# A minibinder on the helical face of a DinB-like protein

The surface covered by this binder was mostly helical, a mix of hydrophobic, polar and charged side chains bordered by loops and strands. It belonged to a DinB-like domain-containing protein from Bacillales, and the 87-residue minibinder met it with its first, third and fourth helices.

Target sequence: MKLSVNDQLIETRNQLLNEINSLTIEDLNRKLDDSTWSVSQICHHLFLTERVFTQSVVYGLKQGHPRKADPKTIHLAADRTQKANAPDMVVPGDVPLSFDQIVELLDESRAILFEVLDRIEDKSLLSERSVKHPLFGHLPLNQWIDLVYLHEQRHIEQIKEIKAQLK

Starting binder: SITAKEAVENFADLLISFFKFAGADPKFAEKLIKLVKENDFTDDDLNELDKKKIKEASADRKLSVAILLFRFSLLIILEEHRDLEQQ

Computed backbone of the complex, before any changes:
Amino acid sequence: MKLSVNDQLIETRNQLLNEINSLTIEDLNRKLDDSTWSVSQICHHLFLTERVFTQSVVYGLKQGHPRKADPKTIHLAADRTQKANAPDMVVPGDVPLSFDQIVELLDESRAILFEVLDRIEDKSLLSERSVKHPLFGHLPLNQWIDLVYLHEQRHIEQIKEIKAQLK
Amino acid sequence: SITAKEAVENFADLLISFFKFAGADPKFAEKLIKLVKENDFTDDDLNELDKKKIKEASADRKLSVAILLFRFSLLIILEEHRDLEQQ
Repeated sequence: MKLSVNDQLIETRNQLLNEINSLTIEDLNRKLDDSTWSVSQICHHLFLTERVFTQSVVYGLKQGHPRKADPKTIHLAADRTQKANAPDMVVPGDVPLSFDQIVELLDESRAILFEVLDRIEDKSLLSERSVKHPLFGHLPLNQWIDLVYLHEQRHIEQIKEIKAQLK
Repeated sequence: SITAKEAVENFADLLISFFKFAGADPKFAEKLIKLVKENDFTDDDLNELDKKKIKEASADRKLSVAILLFRFSLLIILEEHRDLEQQ
């Protein structure tokens, strides 16, 4: 039985929270060097990126280009490194965050995504419409949604690497 | 391709609706639309506004998110229209 996209979103978020719920506020905000993000900055980036991916879905549902696009191999591309020059709008802030503040951000972006998904009356639009992605070209809306948990999974691995170096 | 001014002129209602769906105050969208129209802002100008507002209002998450949503919504519109000659 295949997991639904909602199950994947929930399971991935539970994995993220399990990785960080034992970290002190100091460890959450520790930068290993000046050029790397802290765990809290990664979580802030996840919040910003989910808001951006959700907006792409909203655009596609309301005004999106009528161009149907073939599914892309997003699982393979999601294993690539995070784009080094992601738009400045998704670069995290420098303000230290507590665990509770991180959860509040992540819950907010997730609630908005689920509200958008619950409002979709014609689910065929998710495969029939696309929005341009800078890496994949015209990407079907259902794959924009899949990228939310795939992107989060990639950053969970980054968090595990940081945690190993904190010890 | 179209300018940011042309985009806000032609897609103002869509930009405002993005704020409603995102739980942001649509009056922020209206204010930013007016600012872009009056000043003929480019994406670079909006990026500088975003950096300044983030620094000045880091404790005001509502304003920071509003600027993010506006810039990204506008970027989507500009990118869709930049590629018209491929269609």

All structures and binding changes described here were computed, not measured. Each round swapped one or more binder residues in the parent, meaning the best design up to that point.

## The target's helical face and the Asp88 loop

The first round changed Leu69 to Glu, a swap predicted to reduce affinity. In the parent, this fourth-helix leucine lay against the target's Arg51 and Gln55, but the variant could not be placed with confidence. A nearby arginine might seem to invite an acid, yet arginine also has a hydrocarbon stem, which leucine probably suited better.

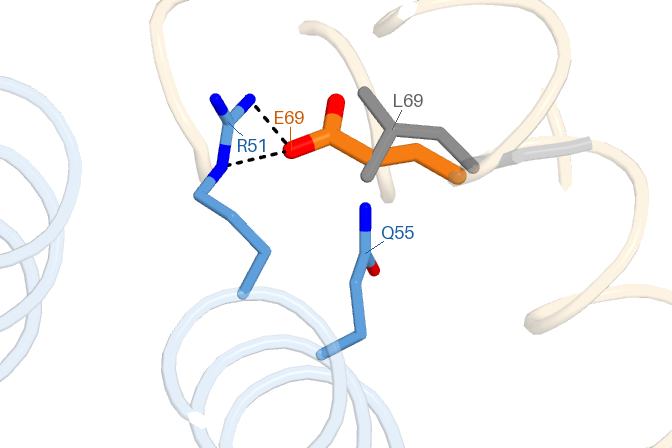
Leu69 to Glu beside Arg51 and Gln55, with the old side chain gray, the new one orange and target residues blue. These views use one predicted model apiece and draw its polar contacts as dashes; the text follows the consensus of the predictions, so the two can differ.

Given Leu14 to Phe, the binder was expected to bind better, and this variant became the parent. On the first helix, the ring kept leucine's contacts with the target's Tyr59 and Lys62 and also reached Gln63. The broader packing may have outweighed a hydrogen bond lost between binder Asn47 and target Asp88.

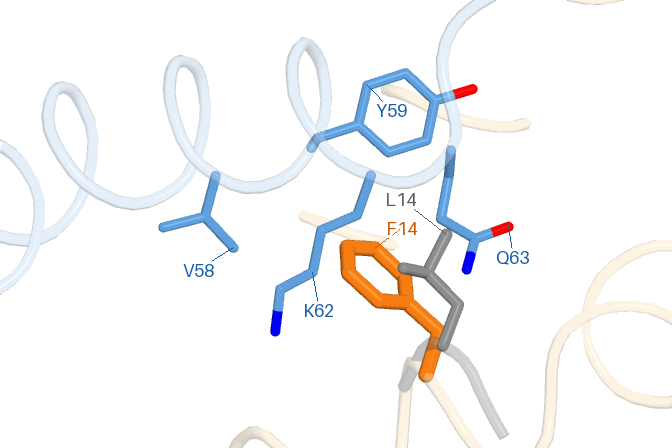
Leu14 to Phe with the target's Val58, Tyr59, Lys62 and Gln63.

The likely effect of Leu69 to Ala was weaker predicted binding, so leucine stayed. It had covered the target's Arg51, Val52 and Gln55, whereas the variant found no reliable position. Alanine adds no charge, which suggested that leucine's bulk mattered.

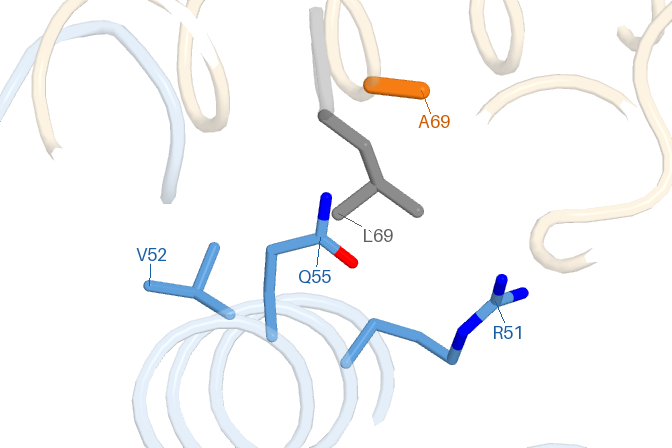
Leu69 to Ala, overlaid on the parent's pose, with the target's Arg51, Val52 and Gln55.

With Lys51 to Ala, computed binding strength held about steady, and the parent was kept. The swap removed a salt bridge from the third helix to the target's loop residue Asp88. Such pairs often contribute little when water competes for both charges, as it may have here.

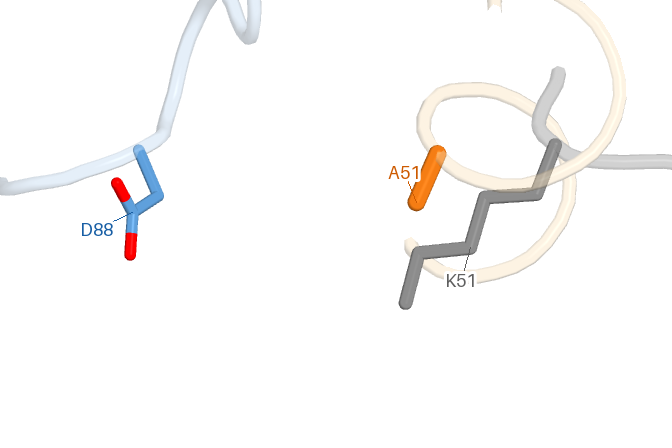
Lys51 to Ala beside the target's Asp88.

The Ser73 to Ala variant was modelled as associating far less readily and was dropped. This fourth-helix serine had hydrogen-bonded to the target's Gln55, and without it the binder's placement became uncertain. Because alanine is serine minus the hydroxyl, that bond was probably important.

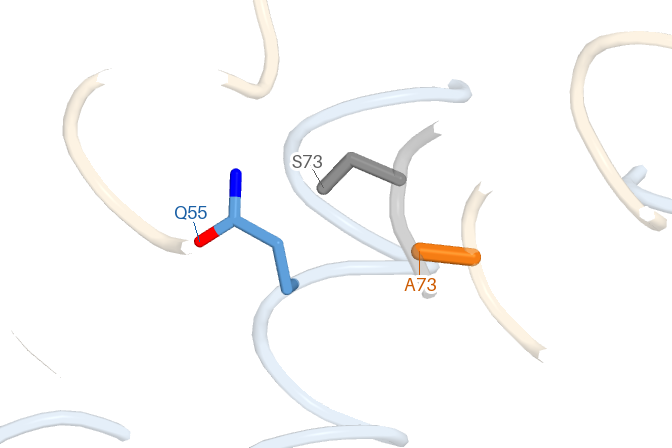
Ser73 to Ala beside the target's Gln55.

Phe11 to Asp and Ile76 to Leu, made together, were predicted to enhance affinity, and both were carried forward. Position 11 gave up its packing on the target's Gln63 and found no consistent partner in this round. Leu76 kept the target's Tyr59 but lost Ser56. These contacts did not explain the gain, and neither swap could be credited alone.

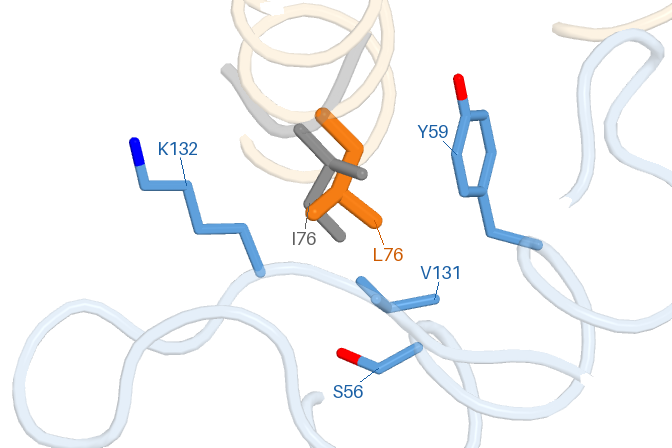
Ile76 to Leu with the target's Ser56, Tyr59, Val131 and Lys132.

## Around the target's Arg51 and Val52

With Leu69 changed to Arg, the binder was expected to bind far worse, and the parent stood. No dependable arrangement replaced leucine's fit against the target's Arg51, Val52 and Gln55. A long, positive side chain was plausibly hard to bury beside another arginine.

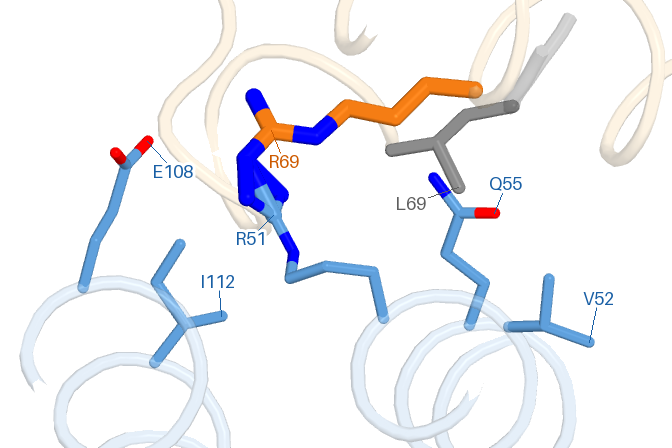
Leu69 to Arg with the target's Arg51, Val52, Gln55, Glu108 and Ile112.

The predicted effect of Leu69 to Lys was much weaker binding, and it too was set aside. The complex was again poorly defined. An acid, two bases and a small nonpolar residue had now all fallen short, implying that this patch preferred a side chain both hydrophobic and large enough to fill it.

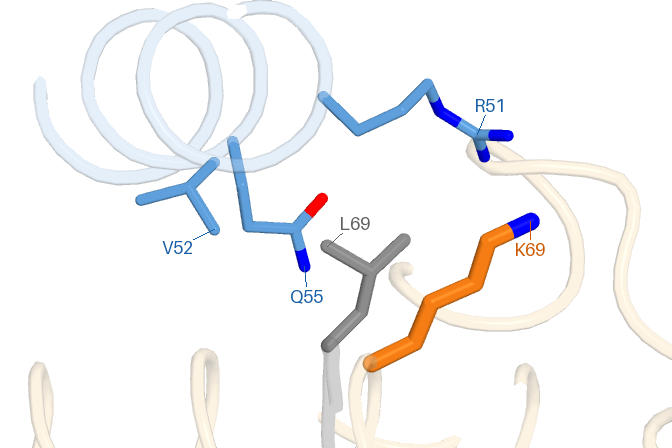
Lys in place of Leu69, overlaid on the parent's pose, with the target's Arg51, Val52 and Gln55.

For the variant combining Ala22 to Tyr, Arg61 to Tyr and Leu68 to Gln, computed binding strength shrank sharply, and none was kept. Ala22 had only grazed the target's Arg51. Arg61 had rested on the target's Leu105 and formed a salt bridge with Glu108, while Leu68 had nestled against its Leu48, Val52 and Met89. Crowding, a lost charge pair or polarity in a greasy patch could each have hurt, but the variant gave no trustworthy structure and the causes could not be separated.

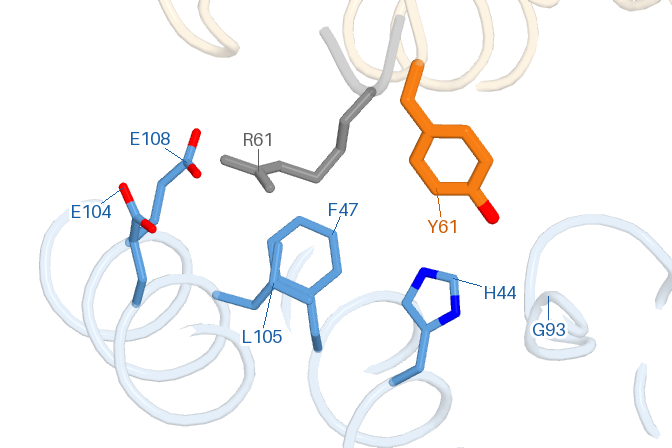
Arg61 to Tyr with the target's His44, Phe47, Gly93, Glu104, Leu105 and Glu108.

A variant carrying Ala22 to Asn, Arg71 to Phe and Phe72 to Tyr was predicted to associate far more readily and became the parent. Asn22 hydrogen-bonded to the target's Arg51. Tyr72 preserved the ring's packing on the target's Val52, Gln55, Ser56 and Met89 and added a hydrogen bond to Ser56. Phe71 lost arginine's contact with Met89, and the binder's first-helix packing shifted. The new hydrogen bonds offered a plausible explanation, although no swap was tested alone.

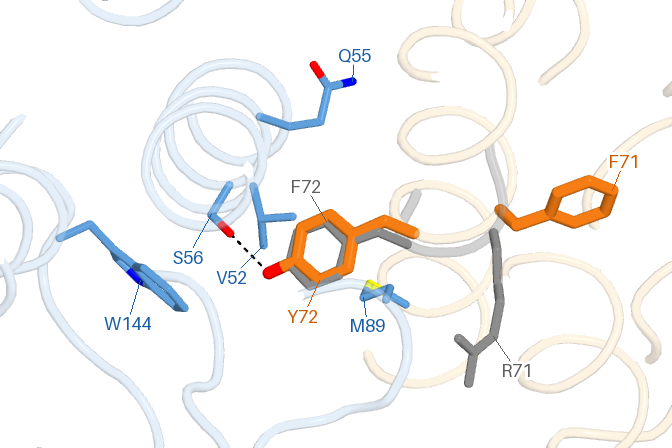
Phe72 to Tyr and Arg71 to Phe with the target's Val52, Gln55, Ser56, Met89 and Trp144.

## The target's Tyr59 and the bordering loops and strands

Glu80 to Ile was predicted to reduce affinity greatly and was discarded. From the fourth helix, the glutamate had hydrogen-bonded to the target's Tyr59 and the backbone of His65. Isoleucine's side chain can do neither, which may be why no clear binding mode emerged.

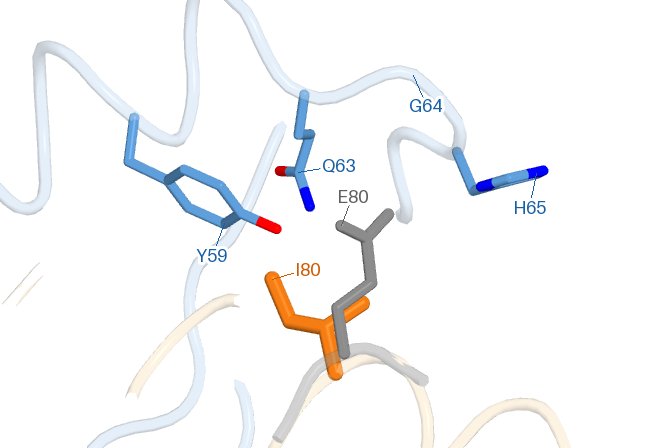
Glu80 to Ile, overlaid on the parent's pose, with the target's Tyr59, Gln63, Gly64 and His65.

Given Phe18 to Asn and Ile77 to Phe, the binder was expected to bind worse, so neither was retained. Phe18 had just brushed the target's Gln55, whereas Asn18 made a backbone hydrogen bond with it and touched Tyr59. Phe77 kept isoleucine's packing on Tyr59 and added a backbone hydrogen bond. Among other shifts, binder Phe14 lost target Val58, and binder Glu80 lost target His65. The contacts gave no clear cause, but new hydrogen bonds evidently did not guarantee improvement.

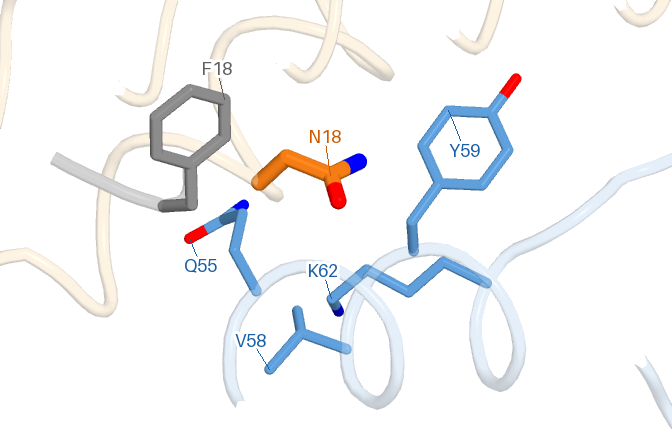
Phe18 to Asn, with the parent overlaid on the new pose, beside the target's Gln55, Val58, Tyr59 and Lys62.

The modelled effect of Asp50 to Gly was stronger binding, and the swap joined the parent. The third-helix aspartate had no stable target contact, and glycine only skimmed the target's Met89. Binder Ile54 now packed on Met89 as Tyr72 left it, although binder Glu48 approached the like-charged target Asp88. The benefit was perhaps indirect, with glycine letting the helix settle differently.

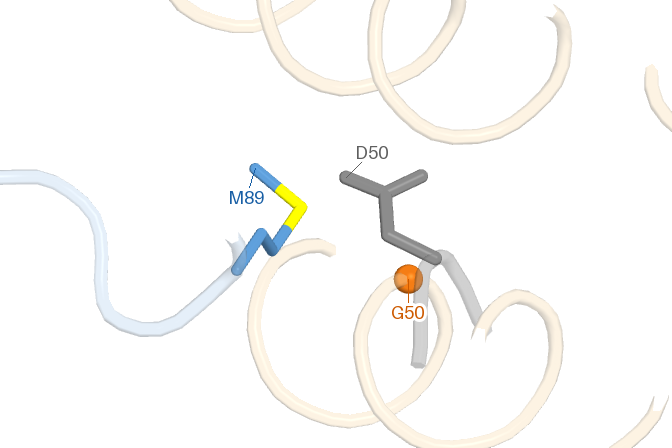
Asp50 to Gly beside the target's Met89.

For Asp83 to Ser, predicted binding strength was about unchanged, and aspartate stayed. Near the end of the fourth helix, serine kept a hydrogen bond to the target's His138 but lost the packing there and the salt bridge to Lys132. That charge pair appeared dispensable.

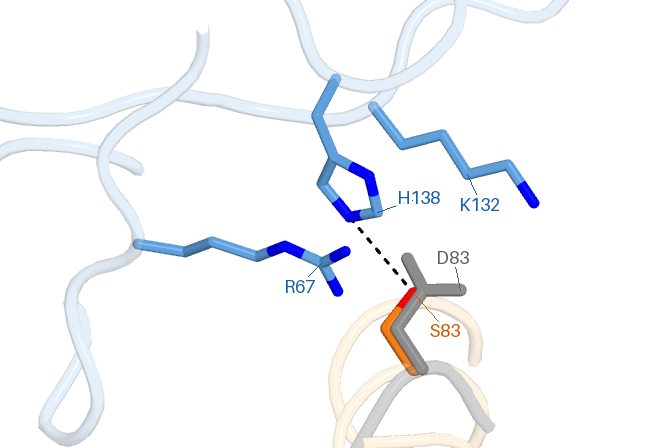
Asp83 to Ser with the target's Arg67, Lys132 and His138.

The Ile77 to Tyr variant was computed to associate about as readily as the parent and was not adopted. Both side chains leaned on the target's Tyr59, while binder Glu80 traded its packing on that residue for a hydrogen bond to the target's His65 backbone. The larger ring seemed to add little.

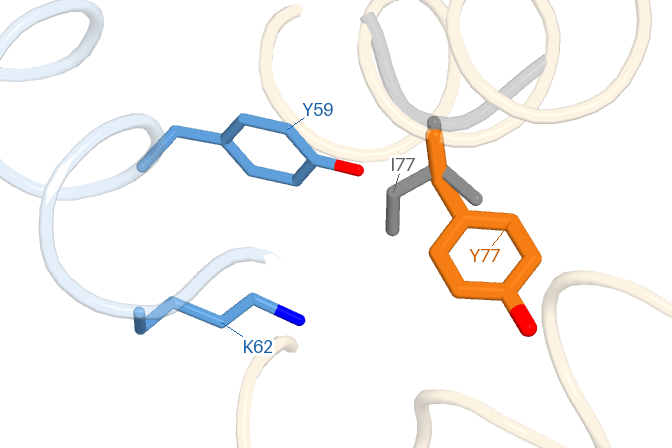
Ile77 to Tyr with the target's Tyr59 and Lys62.

## The interface as a whole

The best design carried Phe11 to Asp, Leu14 to Phe, Ala22 to Asn, Asp50 to Gly, Arg71 to Phe, Phe72 to Tyr and Ile76 to Leu. It was predicted to bind far better than the start. In its confidently modelled interface, Asp11 formed a salt bridge with the target's Lys62, and Phe71 reached the target's Met89.

Final binder: SITAKEAVENDADFLISFFKFNGADPKFAEKLIKLVKENDFTDDDLNELGKKKIKEASADRKLSVAILLFFYSLLLILEEHRDLEQQ

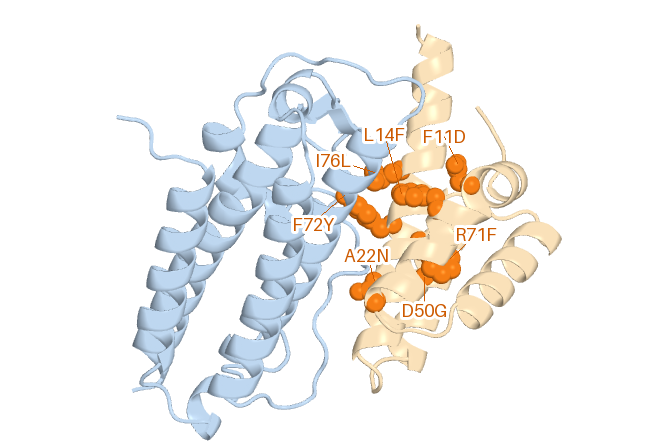
The final complex, with the target pale blue, the binder pale orange and side chains that differ from the start as orange spheres.

The predictions favored a hydrophobic center on the binder's fourth helix, with Leu69 against the target's Arg51, Val52 and Gln55. They also favored hydrogen-bonding side chains at Ser73 and Glu80, facing the target's Gln55 and Tyr59, and an aromatic ring at binder position 14. Support for Asn22, Arg61, Leu68 and Tyr72 came only from grouped swaps, while the salt bridges from Lys51 and Asp83 each seemed optional. What the predictions disfavored most clearly was charge or lost bulk at position 69, and nonpolar replacements for Ser73 or Glu80.